The target is a DUF1905 domain-containing protein, shown here as a sequence that may be a single domain of it. Its binding site spans a set of strands and their neighbouring loops, where exposed aromatic side chains are bordered by lysine and arginine.

Target sequence: MSYRFEGKLWRWTGDAPASWIFITLPAEVAFAIKCASENRRAWGSVAIQARIGTTAWRTSLFPDKASGGYLLPVKAAVRKAENLGEGDVTEVEVSL

The binder is a helical miniprotein of 64 residues, with this starting sequence: SDAALAPAKWIATNMLEMGGGPVTDESLTQAARDVVDVLGDQIDEDDEVLIEKLKPFFIEKFNQ

Predicted starting complex, target first:
């Protein structure tokens, strides 16, 4: 099962040496993924495959207190491959 | 360094607020591994060392 949505890259503003970039999933997509997740971890992470443009990678979604849904970390290698940065909006595909 | 783990600790705090699974070594190891697998590439340290550094943070925050 896959889910497609537009996501905005945002930078975590905490005090760290490296940049950490996330996308917050839309609420309806996050709810659908929560309901469909077969391997729910005790602490709420969800193993997924993500795709942006032509780049696919395996990662985890993490619970997000602020939205009540999920965060998708977007690692630097993906951002470089797809020429993405903080503030950009891109289409994301998430597969369980 | 402790500063390099800040985003991992922030994610762990979110997991604590939203999650509720049993507090066991197995569940904490898996939670820490999920975070380290995603974030550990930007930290110059072995994944297993990072996992063992992060697990006490989960325990500390759960007891608060």
């Amino acid at each position: 099962m896959s889910y497609r949505f537009e996501g905005k890259l945002w930078r975590w503003t905490g005090d760290a040496p490296a940049s950490w970039i996330f996308i917050t999933l839309p609420a309806e997509v996050a709810f659908a993924i929560k309901c469909a997740s077969e391997n729910r971890r005790a602490w709420g992470s969800v193993a997924i495959q993500a795709r942006i443009g032509t780049t696919a990678w395996r990662t985890s979604l993490f619970p997000d207190k602020a939205s009540g849904g999920y965060l998708l970390p977007v690692k630097a290698a993906v951002r470089k491959a797809e020429n993405l940065g903080e503030g950009d909006v891109t289409e994301v595909e998430v597969s369980l | 360094s402790d500063a390099a783990l800040a985003p991992a600790k922030w994610i762990a705090t979110n997991m604590l607020e939203m999650g509720g699974g049993p507090v066991t070594d197995e569940s904490l190891t898996q939670a820490a591994r999920d975070v380290v697998d995603v974030l550990g590439d930007q930290i110059d340290e072995d994944d297993e060392v990072l996992i063992e550094k992060l697990k006490p943070f989960f325990i500390e925050k759960f007891n608060q």

All structures and effects described here come from computational predictions assessed at the interface, not from measurements. Each trial makes one swap in the parent sequence, meaning the best design up to that point, and is compared with it.

Trial 1 changes Leu28 to Ile in the binder's second helix, where the leucine rests against target Trp43. Applied to this binder, the swap is predicted to be neutral for binding. Ile28 meets the same tryptophan, suggesting that either branching pattern supplies enough nonpolar surface. The parent sequence keeps Leu28.

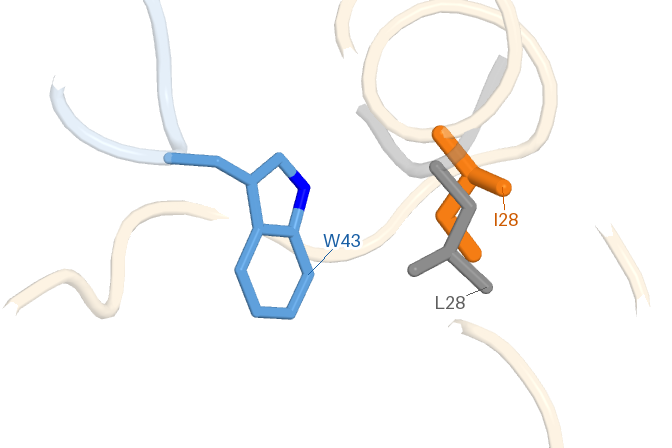
Leu28 to Ile beside target Trp43, with the old side chain in gray, the new one in orange and target residues in blue. Each close-up shows one of several predicted models, with close polar atoms joined by dashes; the text follows the consensus of the predictions, so the two can differ.

Trial 2 changes Leu39 to Met, further along the second helix, where the leucine touches target Trp20. The resulting complex is likely no different in stability from that of the parent sequence, which is retained. Methionine still lies against Trp20, a ring that gains contact with binder Ile11 and loses it with binder Gln42. A flexible hydrophobic chain seems an adequate substitute.

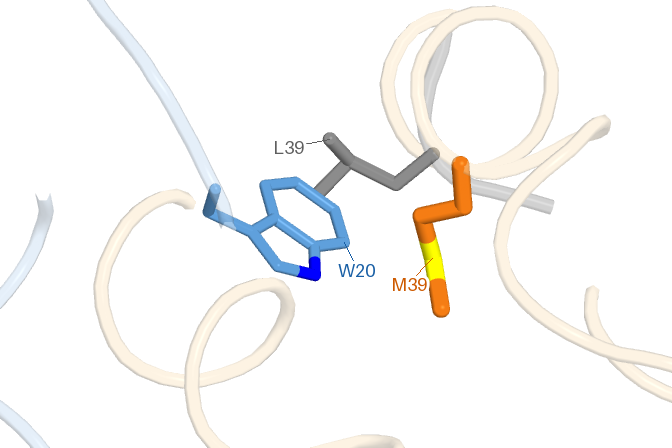
Leu39 to Met, shown with target Trp20.

Trial 3 changes Met18 to Lys in the first helix, where the methionine lies along target Pro63, Asp64, Lys65 and Gly68. The variant is predicted to bind less avidly than the parent sequence and is set aside. Lys18 finds no stable partner, and the salt bridge from binder Glu17 to target Lys65 disappears, as do hydrogen bonds to target Ala42 and Trp43. Repulsion between the new positive charge and Lys65 is a plausible cause.

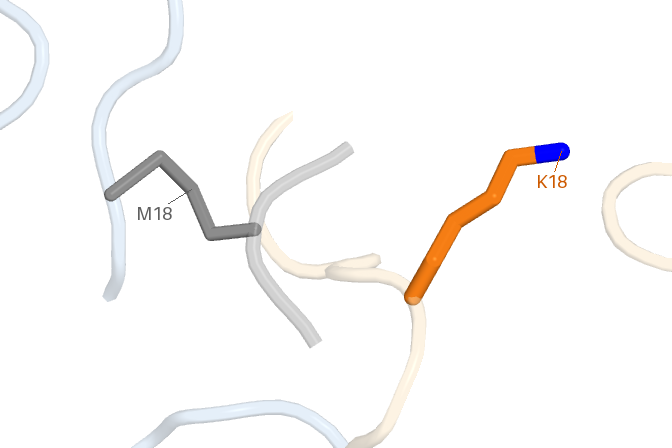
Met18 to Lys, with the old binder laid onto the new pose and no target residue near enough to draw.

Trial 4 changes Met18 to Gln, again replacing the side chain that follows the target from Pro63 towards Gly68. For this swap, predicted binding is steady, and Met18 stays. Glutamine touches only Pro63, while binder Asn14 gains a hydrogen bond to the backbone of target Lys65. Tolerance of a neutral polar residue suggests that lysine's difficulty lies in its charge.

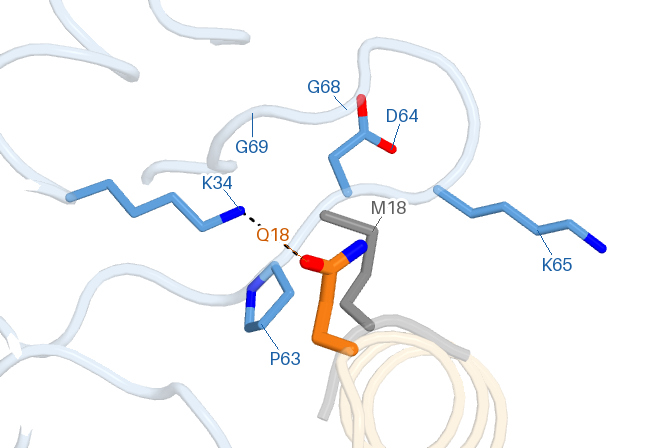
Met18 to Gln among target residues including Pro63, Asp64, Lys65 and Gly68.

Trial 5 changes binder Trp10 to Phe in the first helix, where the indole contacts the target's own Trp10, along with Trp12, Phe22 and Leu71. The swap is likely a wash and is not carried forward. The smaller ring reaches only target Trp12 and Leu71, which may be the part of this patch that matters most.

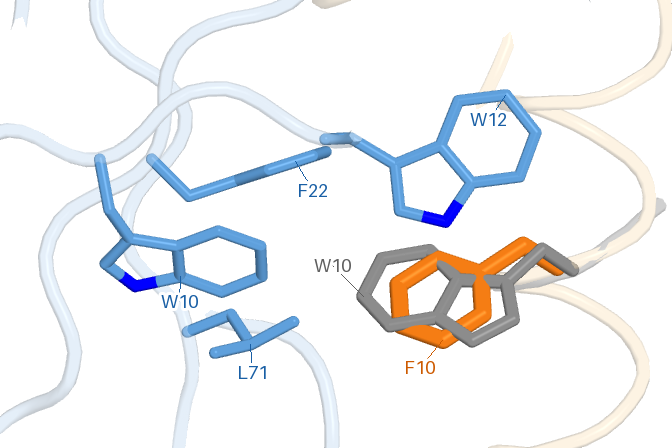
Binder Trp10 to Phe, with target Trp10, Trp12, Phe22 and Leu71.

Trial 6 changes Asp34 to Ile in the second helix. The aspartate forms a salt bridge with target Arg41, hydrogen bonds to target Ser45 and touches target Phe62. Applied to this binder, the swap is predicted to be neutral for binding, so Asp34 remains. Isoleucine keeps only the Phe62 contact, and the interface shifts around it. Gains elsewhere, including a hydrogen bond from binder Asn14 to the backbone of target Pro63, may offset the lost polar interactions.

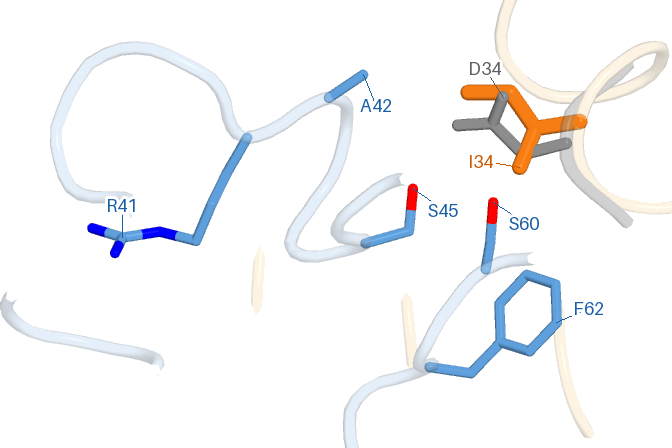
Asp34 to Ile, with target Arg41, Ala42, Ser45, Ser60 and Phe62.

Trial 7 changes Leu16 to Trp in the first helix, where the leucine leans on target Trp43. The modelled complex is likely looser than with the parent sequence, and the swap is dropped. Trp16 makes no lasting target contact, binder Ser27 loses its hydrogen bond to Trp43, and binder Met18 leaves target Lys65 and Gly68. The indole is probably too bulky to take leucine's place.

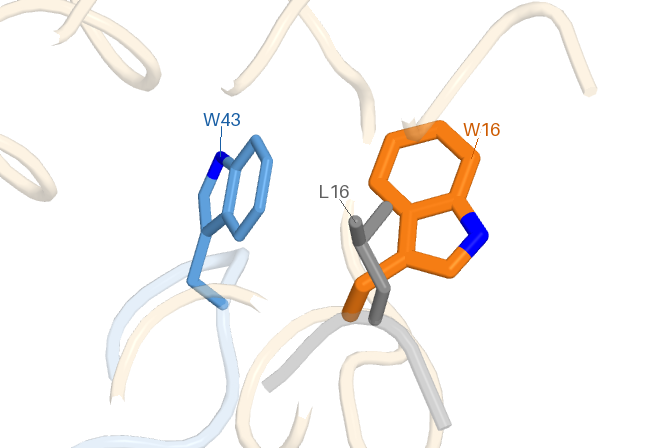
Leu16 to Trp, shown with target Trp43.

Trial 8 changes Met15 to Ala in the first helix, where the methionine reaches target Trp43, Phe62 and Pro63. This variant is expected to bind less avidly than the parent sequence, which stands. Alanine loses target Phe62, and the binder regroups around Trp43: Ile11 and Val35 move into contact, while the Leu16 contact and Ser27 hydrogen bond vanish. A methyl group apparently cannot fill the space between the target's rings.

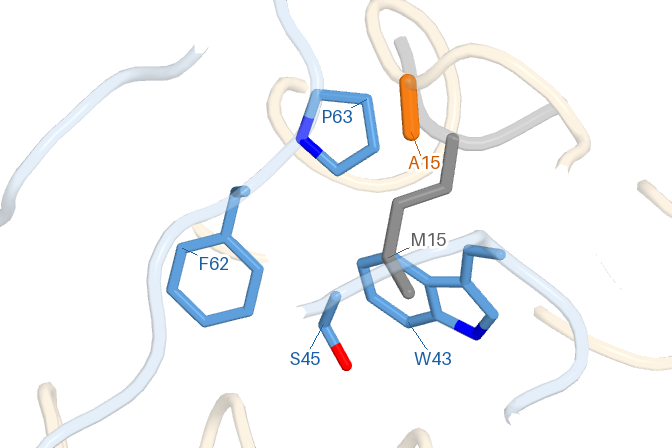
Met15 to Ala, with target Trp43, Ser45, Phe62 and Pro63.

Trial 9 changes Val38 to Ala in the second helix, where the valine sits against target Phe62 and Pro73. For this swap, predicted binding is higher, and Ala38 enters the parent sequence. Alanine keeps both contacts. In addition, binder Leu39 reaches target Phe22 and Pro73, and the backbone of binder Asp37 hydrogen bonds to target Lys75, although the first helix gives up some contact. The smaller side chain probably lets the second helix settle closer to the target's strands.

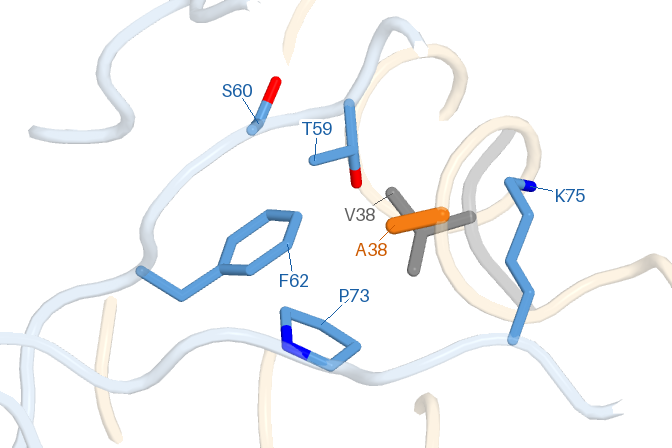
Val38 to Ala, with target Thr59, Ser60, Phe62, Pro73 and Lys75.

Trial 10 changes Gln42 to Trp in the loop after the second helix. In the new parent sequence, the glutamine touches target Trp20 and Ala76 and hydrogen bonds to the target's Arg79 and Ser19 backbone. The swap is likely a setback and is not kept. Tryptophan retains only Trp20, and binder Asp37 and Asp41 both lose hold of target Lys75. Added aromatic surface seems a poor exchange for the amide's hydrogen bonds.

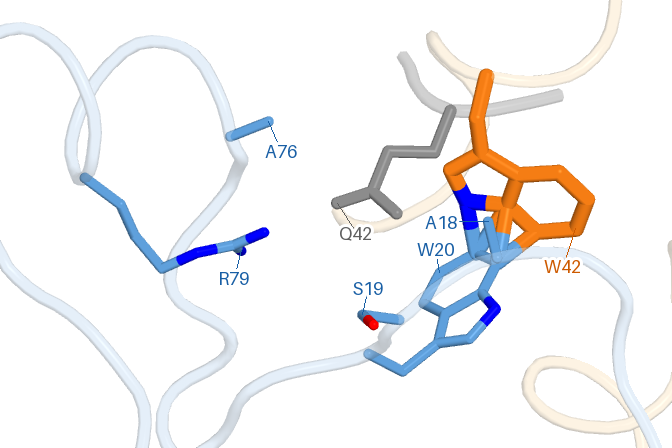
Gln42 to Trp, with target Ala18, Ser19, Trp20, Ala76 and Arg79.

Trial 11 changes Gln42 to His, replacing the same link to target Ser19, Trp20, Ala76 and Arg79. Applied to this binder, the swap is predicted to be detrimental to binding, and Gln42 stays. Histidine lies against target Ala18 and Trp20 but makes neither hydrogen bond. Polarity alone appears insufficient without the reach and geometry of glutamine.

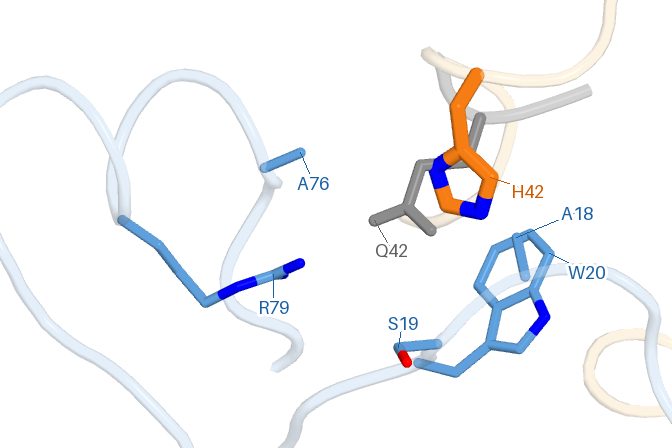
Gln42 to His, with target Ala18, Ser19, Trp20, Ala76 and Arg79.

Trial 12 changes Leu16 to Lys, at the first-helix position bordering target Trp43. The complex bearing this swap is expected to be looser than with the parent sequence, which is unchanged. Lysine has no persistent contact with the target, although binder Phe58 now meets Trp43. A charged, flexible chain probably favors solvent and leaves leucine's nonpolar role unfilled.

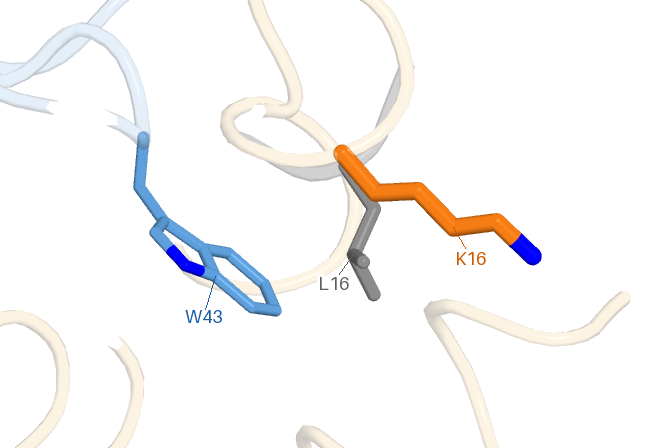
Leu16 to Lys, shown with target Trp43.

Trial 13 changes Asp34 to Glu, lengthening the second-helix acid that engages target Arg41, Ser45 and Phe62. The variant is predicted to bind less avidly than the parent sequence and is set aside. Glutamate preserves the salt bridge, the hydrogen bond and the aromatic contact, so the contacts do not explain the result. The longer chain may pay a conformational cost to reach the same partners.

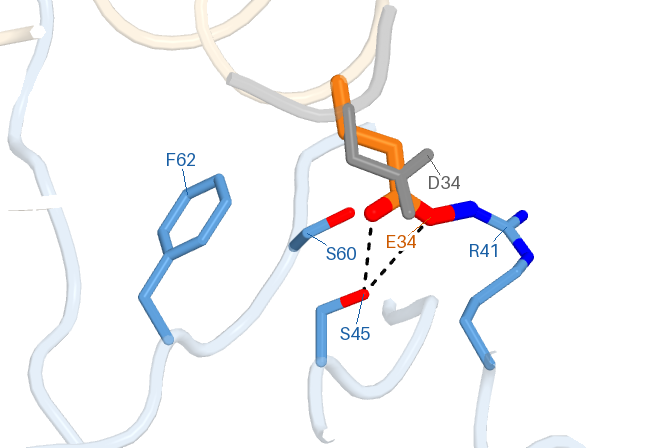
Asp34 to Glu, with target Arg41, Ser45, Ser60 and Phe62.

Trial 14 changes Met15 to Phe in the first helix, where the methionine now touches target Trp43 and Phe62. For this swap, computed binding is lower, and Met15 remains. The ring keeps both partners and adds target Pro63. However, binder Val23 and Ser27 disengage from Trp43, and binder Gly21 loses its backbone hydrogen bond to target Ala42. Together with the alanine result, this suggests a space that needs filling but is distorted by a rigid ring.

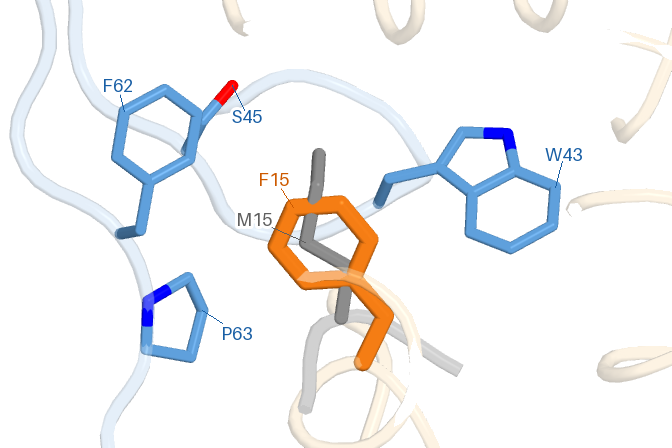
Met15 to Phe, with target Trp43, Ser45, Phe62 and Pro63.

Trial 15 changes Leu16 to Ile, moving the branch point of the side chain next to target Trp43. The swap is likely an improvement, and Ile16 joins Ala38 in the parent sequence. Isoleucine touches the same tryptophan and no other contact changes, leaving the cause unclear. Given the tryptophan and lysine results, a compact aliphatic residue seems preferred, with isoleucine perhaps the closer fit.

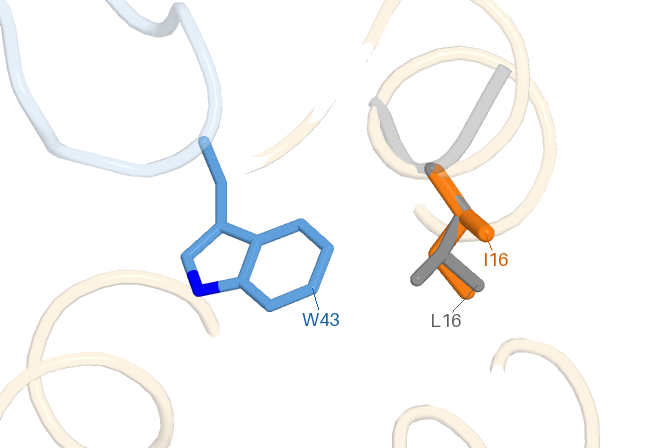
Leu16 to Ile, shown with target Trp43.

Trial 16 changes Ala3 to Met near the start of the first helix, where the alanine only grazes target Asp15, Ala16 and Pro17. Applied to this binder, the swap is predicted to be neutral for binding and is not adopted. Methionine reaches Asp15, while binder Ala4 loses Pro17, in what looks like an even trade at the rim of the site.

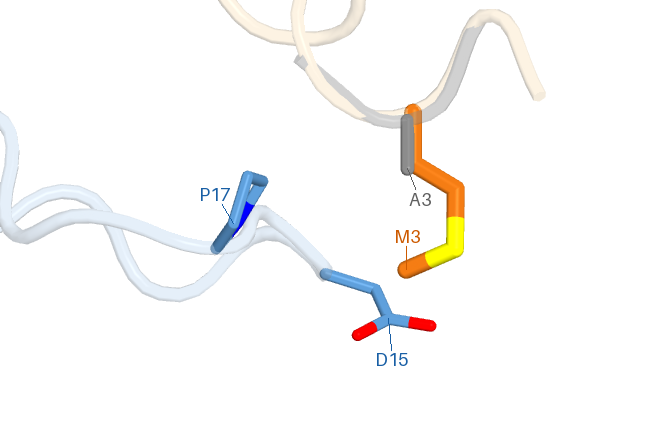
Ala3 to Met, with target Asp15 and Pro17.

Trial 17 changes Pro22 to Ser in the loop between the first two helices, where the proline skims target Ala42 and Trp43. The modelled complex is likely no tighter or looser than with the parent sequence, so Pro22 stays. Serine is equally peripheral. Binder Gly21 loses its hydrogen bond to Ala42 while binder Asn14 gains one to the backbone of target Lys65, changes that may cancel.

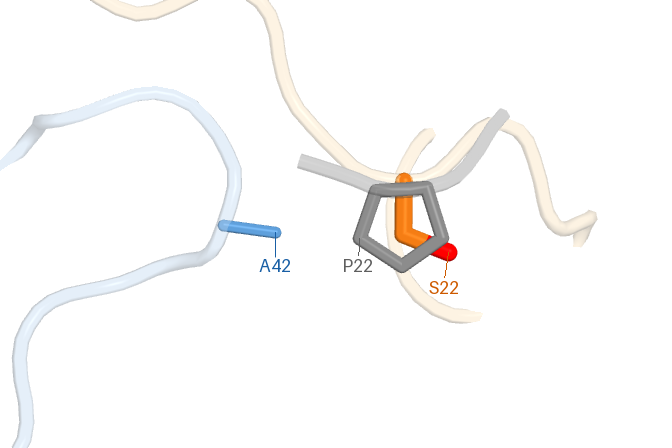
Pro22 to Ser, shown with target Ala42.

Trial 18 changes binder Phe62 to Ile in the third helix, where the ring contacts target Trp43 in the current parent sequence. The variant is predicted to bind more avidly, and Ile62 is carried forward. Isoleucine maintains the Trp43 contact, and binder Met18 gains contact with target Asp64 and Gly68. A smaller hydrophobic residue may let the helices seat better around Trp43, with effects that extend to the first helix.

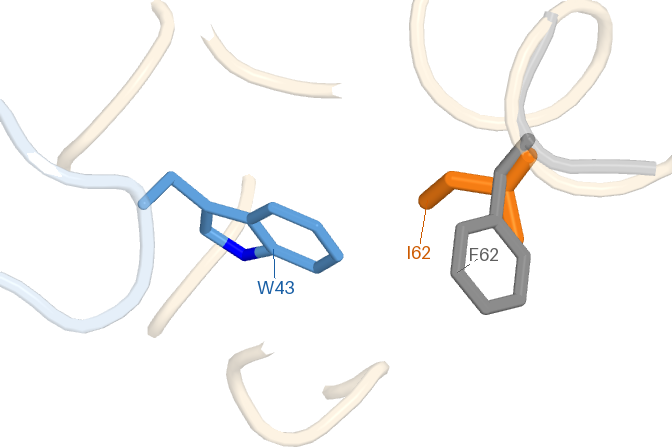
Binder Phe62 to Ile, shown with target Trp43.

Trial 19 changes Pro7 to Gln in the first helix, where the proline nestles against target Trp12 and Trp20. For this swap, predicted binding is much lower, and Pro7 is retained. Glutamine keeps both tryptophans and adds target Phe22, while binder Asp41 gains hydrogen bonds to the backbone of target Ala76 and Ala77. However, binder Ala4 and Ala6 separate from target Pro17 and Trp12, respectively, and binder Gly21 loses its bond to target Ala42. A longer, polar side chain among these rings probably displaces the helix and is costly to bury.

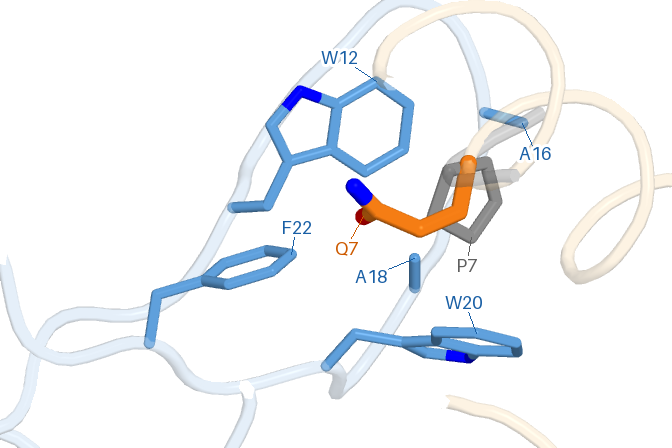
Pro7 to Gln, with target Trp12, Ala16, Ala18, Trp20 and Phe22.

The best design of the series combines Val38 to Ala, Leu16 to Ile and Phe62 to Ile. It is predicted to bind far better than the starting design, and its interface is modelled with confidence.

Final sequence: SDAALAPAKWIATNMIEMGGGPVTDESLTQAARDVVDALGDQIDEDDEVLIEKLKPFFIEKINQ

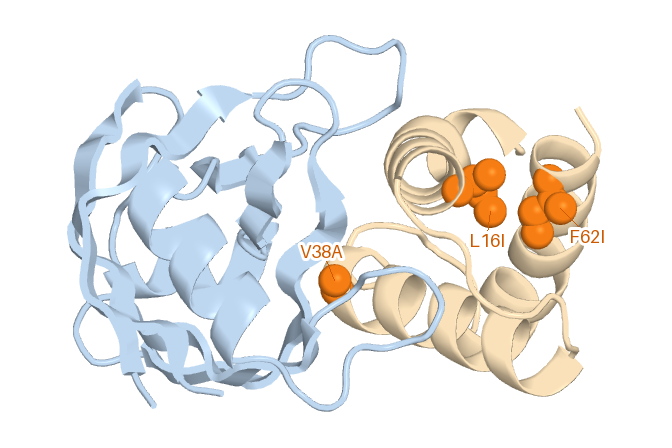
The whole final complex, with the target in pale blue, the binder in pale orange and the side chains that differ from the start as orange spheres.

The predictions favor a binder that covers this target's exposed aromatic rings with closely fitted nonpolar side chains. Target Trp43 is surrounded by binder Met15, Val23, Leu28, Ala31 and Ile62, with a hydrogen bond from Ser27. Here the binder does best with flexible methionine at position 15 and isoleucine at 16 and 62, although Ile16 has no steady target contact in the final model and may act indirectly. Target Trp12, Trp20 and Phe22 are covered by binder Pro7, Trp10, Ile11 and Leu39, with proline strongly preferred to glutamine at 7. Against target Phe62 and Pro73, a small alanine is favored at binder position 38.

Among the binder's polar positions, the predictions favor glutamine at 42, where it links target Ser19 and Arg79, and aspartate over glutamate at 34, although the isoleucine variant suggests that the salt bridge there is dispensable. Binder positions 3, 10, 22, 28 and 39 each tolerate the one alternative tried. The swaps to avoid, on these predictions, are lysine at 16 or 18, the ring-bearing replacements tried at 15, 16 and 42, alanine at 15, glutamate at 34 and, above all, glutamine at 7.